Reading the mutants of a minibinder against a DUF177 protein

The target, a DUF177 domain-containing protein from Eubacteriales: MIIDLHELLQEDNGNRSYHLQLEADVFETSTASYKIKDYDLQLSFHNEGKKHISSRCEGFVVLEIPCDRCLEPVDYKIDIDYFKDLDMNKTAEEKIAELDEDYYLEGTSFDTEVLIHNEVLVNLPMKVLCRENCKGICNRCGANLNLGSCKCDDAELDPRMSKILDIFNQFKEV

The starting minibinder, 79 residues long: GPYTEEEIKHMKRILIELAFNPSKKMAENIADRIGVPPDLREEMDRLMDEILEKEDELTGPQKFDLLLAMLNKIIAADQ

Backbone model:
């Protein structure tokens, strides 16, 4: 959704508030696709005068993310609390020089999809675990060790798997 | 590791600036601020060559996704 701020800039102490609607049910990156399970996002603007607009985005997005150790899906809540003063007096060159680029803003057109995409990525943790002390999966059979121990220690190894395990053990040091 | 969650978020916001205004000089300055080790600096330099070569083919969010993958390698190497 594109929001045009032109009229707001003409309204002294004007306000705008938007309850955002995500058109897709998946959050896509270059490397992954996560189902959007729930969200509530509010974007607001206030005309501070002198061509300054305060912008705030707050709320949450819930993504279904596989646990980094056991692969069970986790409903992970990403909180968003974003604030930016938009100085509409700045030229493109001034914004670049200050490293304060408003990449979702072109002229008075505000791209909400770019903002939300980037803020979700900024707030997405590097690792997602189903629980703090997740035991992961068994290297031999893929069993979820949080549900109990697997029986691989009690069973005679397949000769093919024994050779594979020897290879893996040689490379575990990195 | 040596990075807090807040430090990682700060690094990500800096990488957004690089994604929307790609330059090798900016990438070098960011690598210096983060303390990227020499072997990963060479990899980051090659990534910047690719991003600049594909400037017209990649969106800002796509460039950020690539830089984020590089950040994950930097964080993993520091452990």
């Amino acid at each position: 959704m594109i929001i045009d701020l032109h009229e707001l800039l003409q309204e002294d102490n004007g306000n705008r508030s938007y309850h955002l609607q995500l058109e897709a049910d998946v959050f896509e990156t270059s490397t992954a696709s996560y189902k959007i399970k729930d969200y509530d996002l509010q974007l607001s603007f206030h005309n501070e005068g002198k061509k300054h607009i305060s912008s705030r985005c707050e709320g949450f997005v819930v993504l279904e993310i596989p646990c980094d150790r056991c692969l069970e899906p986790v409903d992970y809540k990403i909180d968003i609390d974003y604030f930016k003063d938009l100085d509409m007096n700045k030229t493109a060159e001034e914004k670049i020089a200050e490293l304060d680029e408003d990449y979702y803003l072109e002229g008075t057109s505000f791209d909400t999809e770019v903002l939300i995409h980037n803020e979700v990525l900024v707030n997405l943790p590097m690792k997602v675990l189903c629980r703090e002390n997740c035991k992961g999966i068994c290297n031999r059979c893929g069993a979820n060790l949080n549900l109990g121990s697997c029986k691989c220690d009690d069973a005679e190894l397949d000769p093919r798997m024994s050779k594979i395990l020897d290879i893996f053990n040689q490379f575990k040091e990195v | 590791g040596p990075y807090t969650e807040e430090e990682i978020k700060h690094m990500k916001r800096i990488l957004i600036e690089l994604a929307f205004n790609p330059s090798k000089k900016m990438a070098e300055n960011i690598a210096d601020r983060i303390g990227v080790p020499p072997d990963l600096r060479e990899e980051m330099d090659r990534l910047m060559d690719e991003i600049l070569e594909k400037e017209d083919e990649l969106t800002g969010p796509q460039k950020f996704d690539l830089l984020l993958a590089m950040l994950n390698k930097i964080i993993a190497a520091d452990q």

The site mixes hydrophobic and acidic residues. Binder helix 1 lies against target L99, Y103, E119, V122 and M126, helix 2 also meets L99, and helix 4 reaches target T29, S30, N118 and L121. All structures and outcomes here are computed predictions, and none has been measured. Each mutant is compared with its parent, the best design so far.

What happens with I16P in helix 1 and F64Q in helix 4?

Result: The modelled interaction gets much weaker. In the parent, I16 rests on target Y103 and F64 on target N118 and L121, while the mutant cannot be placed reliably. Proline may disrupt the helix and glutamine may suit L121 poorly, but their effects cannot be separated.

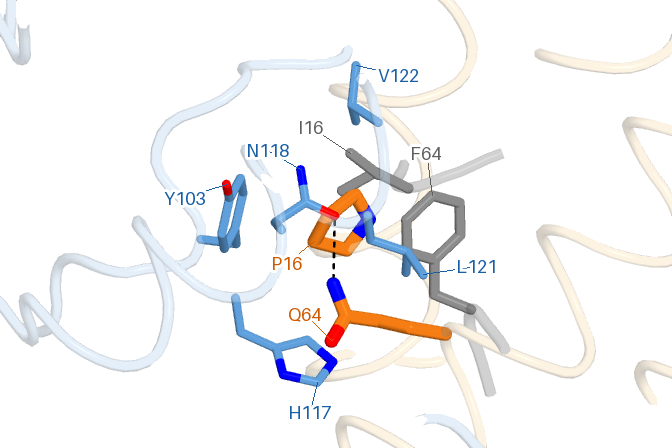
I16P and F64Q near target Y103, N118 and L121, with old side chains gray, new ones orange and target residues blue. Throughout, dashed lines are the polar contacts of just the one model drawn; a bond that most other predictions lack is treated as absent in the text.

What does P61L do in helix 4?

Result: It is predicted to be highly beneficial, and this mutant becomes the parent. Proline only grazes target H117 and N118, whereas leucine sits against T29, S30 and H117, probably helped by its longer reach. The binder also shifts: I14 meets target L99 and I16 meets target N118 and L121, while I8 leaves target M126 and K12 loses hydrogen bonds to the target backbone at L121 and L124.

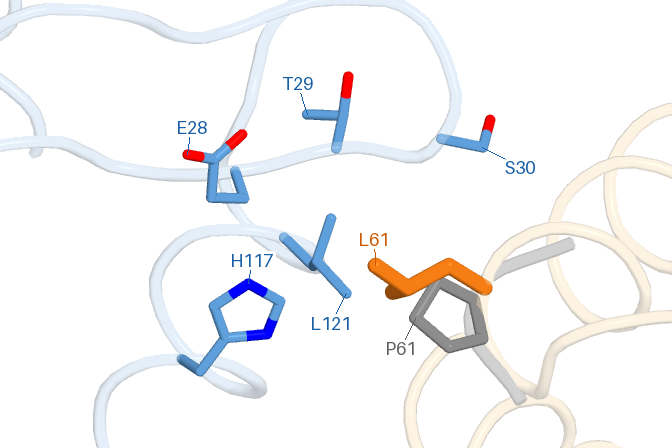
P61L near target T29, S30 and H117, with the old binder laid onto the new pose.

How does M26V in helix 2 fare?

Result: The modelled interaction weakens. Methionine lies against target L99, but valine seems too short, only skimming I96 and L99. Binder N29 also loses its hydrogen bond to the backbone of target I96.

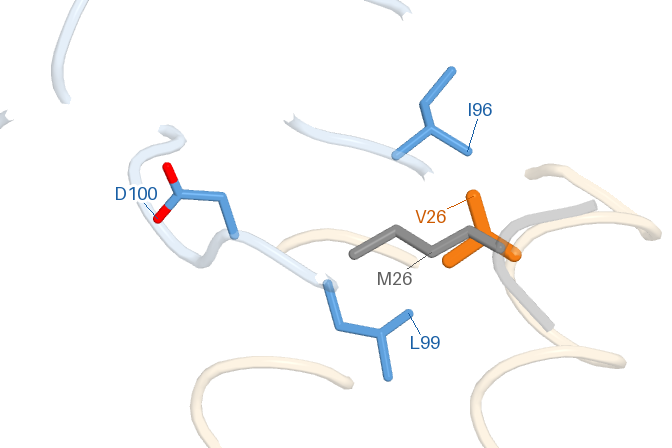
M26V beside target I96, L99 and D100.

What if E17K in helix 1 is paired with L61T?

Result: The pair is predicted to be harmful. K17 escapes the like charge of target D102, but trades glutamate's hydrogen bonds to the backbone of D102 and Y103 for a bond to that of L99. T61 keeps target H117 and loses T29 and S30. The binder shifts too, and either mutation could be responsible.

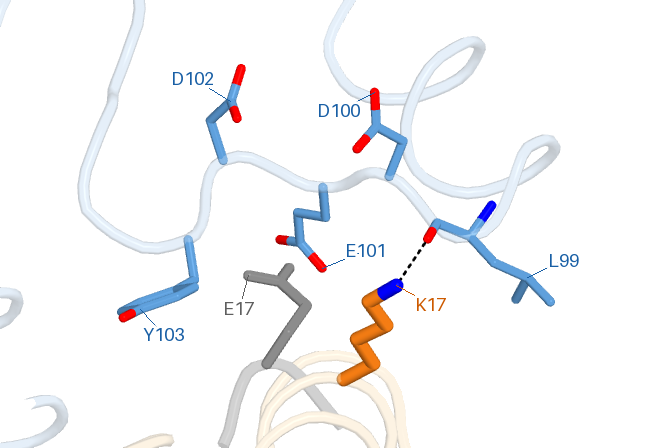
E17K beside the target loop from L99 to Y103.

What comes of adding a hydroxyl in helix 1 with F20Y?

Result: On this parent, it is predicted to be strongly deleterious. Tyrosine stays on target Y103, reaches V114 and hydrogen-bonds to N118, so its own contacts do not explain the outcome. The cost may lie nearby, as I16 leaves target L121 and E17 loses contacts with target E101 and D102.

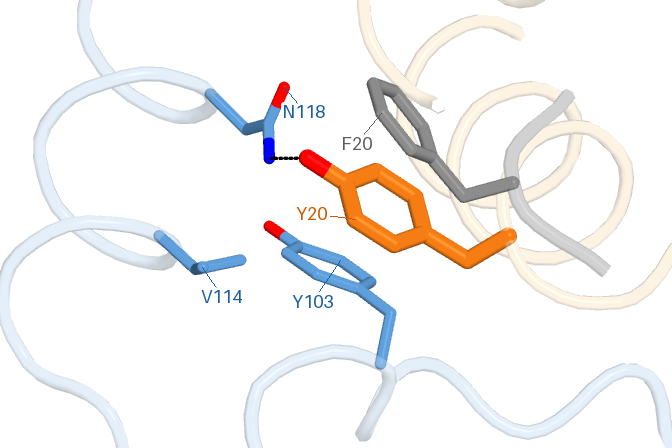
F20Y among target Y103, V114 and N118.

Does I30A in helix 2 make a difference?

Result: The modelled interaction becomes far weaker. Isoleucine presses on target L99, which alanine hardly reaches, and binder N29 loses its bond to target I96. As at position 26, a shorter side chain appears to leave L99 poorly covered.

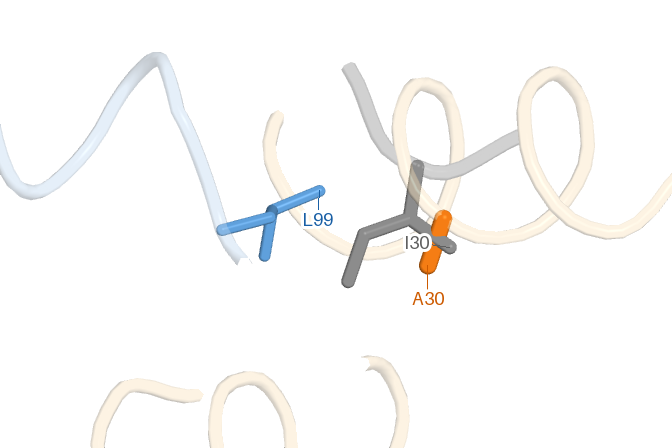
I30A next to target L99.

What about I16Q together with K25G in helix 2?

Result: This combination is predicted to be very harmful. The parent sets I16 against target N118 and L121 and K25 against target I96, but the mutant has no dependable placement. Lost hydrophobic contact at 16 and a helix loosened by glycine are both plausible causes.

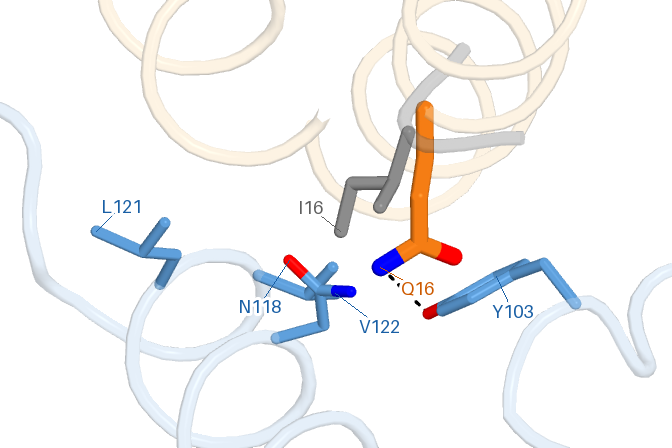
I16Q near target Y103, N118, L121 and V122.

What follows from R13I in helix 1 and R33E in helix 2?

Result: A much weaker modelled interaction follows, with the binder's position uncertain. In the parent, R13 forms a salt bridge with target E119 and touches E101 and V122, while R33 leans on target L99. Removing both positive charges and adding a negative one probably suits this acidic surface badly, though neither mutation is isolated.

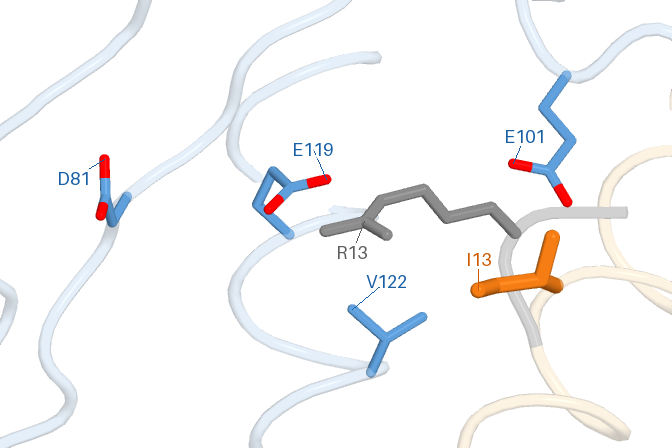
R13I near target E101, E119 and V122.

How do R13D and L61I behave together?

Result: They are predicted to be severely deleterious, and no trustworthy pose emerges. Aspartate could repel target E119, the arginine's partner, and isoleucine's branching may fit target T29, S30 and H117 less well than leucine's. The share of each is unknown.

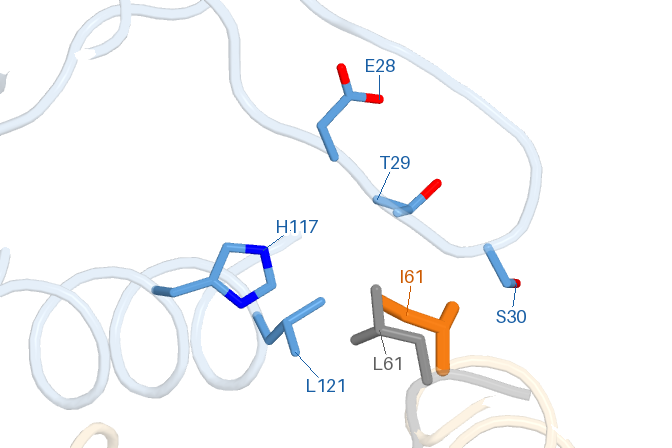
L61I near target T29, S30 and H117, with the mutant laid onto the earlier design's pose.

What is the effect of R33K alone?

Result: It is predicted to be neutral, so the parent keeps arginine. Both residues lie against target L99, suggesting that either long, positive side chain serves here.

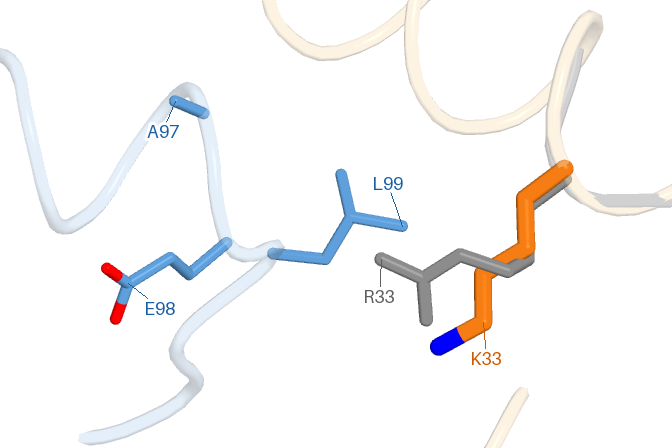
R33K beside target A97, E98 and L99.

Where does I16S lead?

Result: The modelled interaction weakens greatly. Serine touches target Y103 and hydrogen-bonds to N118, but gives up isoleucine's packing against N118 and L121. Binder I14 and N29 also lose touch with target L99. This single mutation suggests that position 16 needs hydrophobic bulk, consistent with the proline and glutamine mutants.

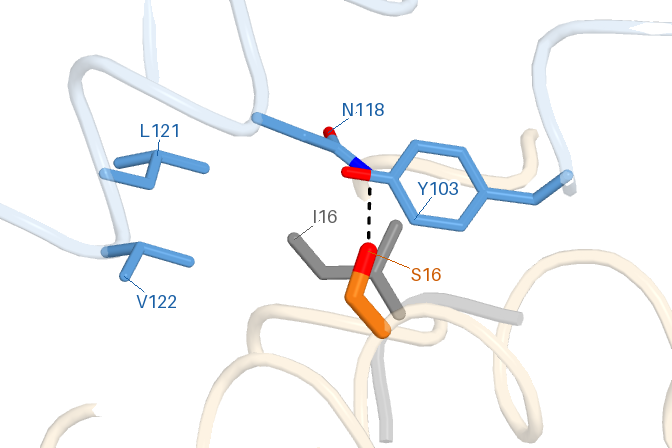
I16S among target Y103, N118 and L121.

What do I30F in helix 2 and F64Y in helix 4 bring?

Result: The modelled interaction gets stronger, and both mutations join the parent. Position 30 still meets target L99 and position 64 still meets target L121, while binder M26 gains contact with target I96. Helix 2 may be seated more snugly, but neither mutation can be credited alone.

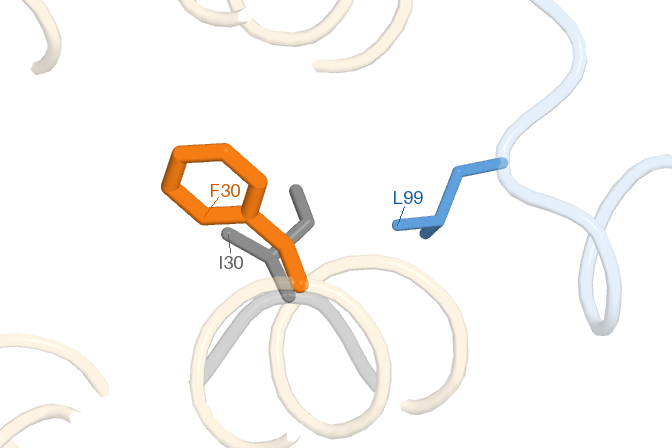
I30F next to target L99.

What happens when F20Y comes with I34F in helix 2 and G60P in helix 4?

Result: The set is predicted to be helpful, and all three are carried forward. Y20 again touches target Y103 and V114 and bonds to N118, F34 just brushes target L99, and P60 makes no lasting contact. Elsewhere, R13 gains target Y82, K12 bonds to the backbone of target V122, I16 moves from target L121 to Y103, and F30 leaves target L99. These contacts do not explain why F20Y fares differently here, although both its companions and its parent have changed.

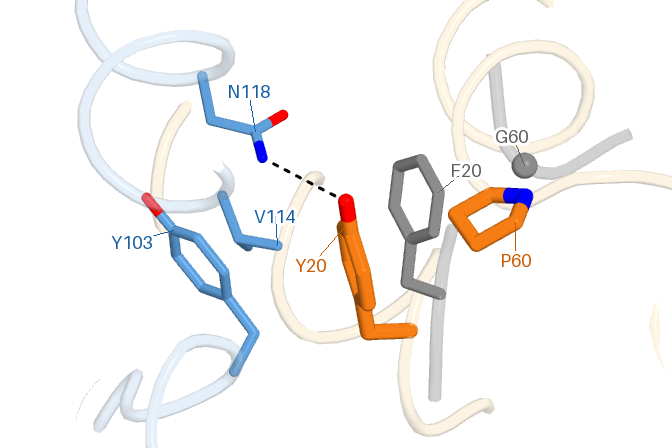
F20Y and G60P, with target Y103, V114 and N118.

How does R13N compare with this parent?

Result: It is predicted to be deleterious. Asparagine keeps target E101 but loses Y82, V122 and the salt bridge to E119, and binder K12 loses its bond to target V122. Arginine's length and charge both seem to matter, which also fits the isoleucine and aspartate mutants.

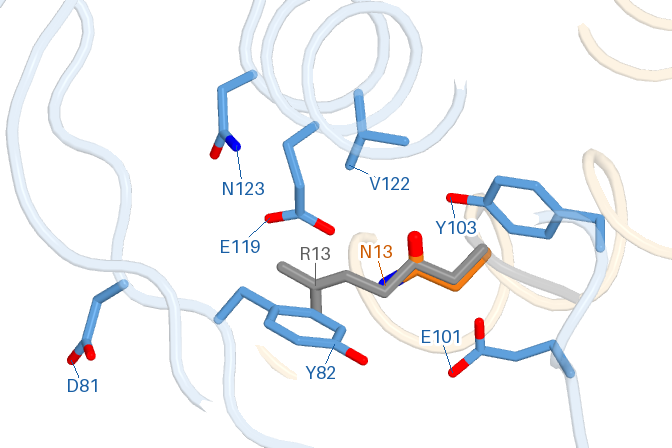
R13N among target Y82, E101, E119 and V122.

What does reversing a charge in helix 1 with K12E do?

Result: The modelled interaction gets weaker. Lysine lies along target V122 and hydrogen-bonds to its backbone, whereas glutamate scarcely meets it. A likely reason is that glutamate cannot donate a hydrogen bond to a backbone carbonyl.

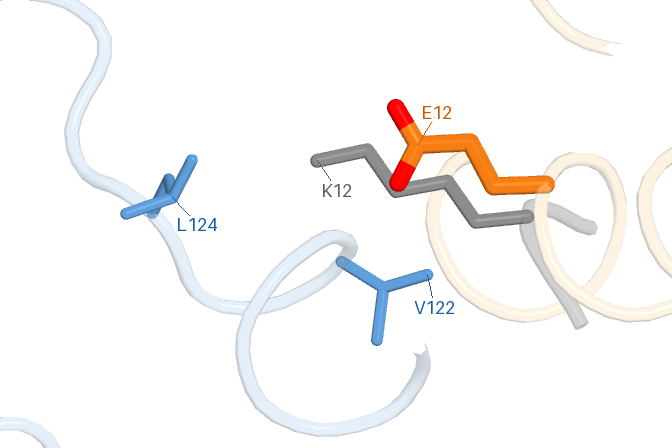
K12E beside target V122 and L124.

The best design overall carries F20Y, I30F, I34F, G60P, P61L and F64Y. Its interface is confidently predicted, and its modelled interaction is far stronger than the starting design's.

Its sequence: GPYTEEEIKHMKRILIELAYNPSKKMAENFADRFGVPPDLREEMDRLMDEILEKEDELTPLQKYDLLLAMLNKIIAADQ

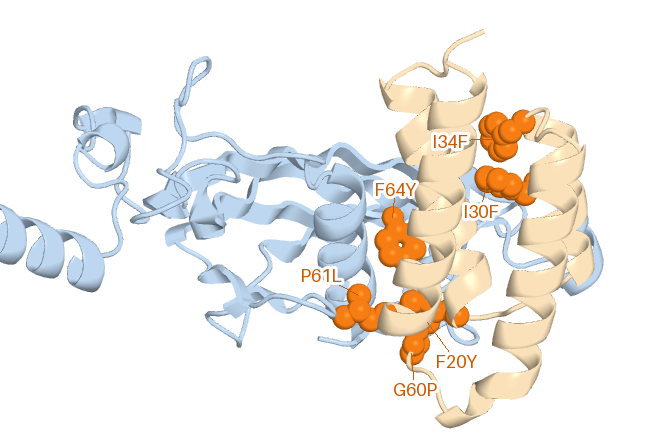
The whole final complex, with the target pale blue, the binder pale orange and side chains that differ from the start as orange spheres.

For this target, the predictions favor a helix 1 with long, positive side chains at 12 and 13, lysine reaching the backbone of target V122 and arginine pairing with target E119, followed by a hydrophobic isoleucine at 16 against target Y103 and N118. In helix 2 they favor enough bulk around target I96 and L99: methionine at 26, a large hydrophobic residue at 30, and arginine or lysine at 33. In helix 4, leucine at 61 against target T29, S30 and H117 gives the clearest predicted gain, and an aromatic ring at 64 covers target L121.

They disfavor small or polar residues at 16, shorter side chains at 26 and 30, and loss of the positive charges at 12 and 13. Position 20 holds a ring against target Y103, but tyrosine is supported there only in combination with other mutations, so a new hydrogen bond is best judged alongside what its neighbors lose.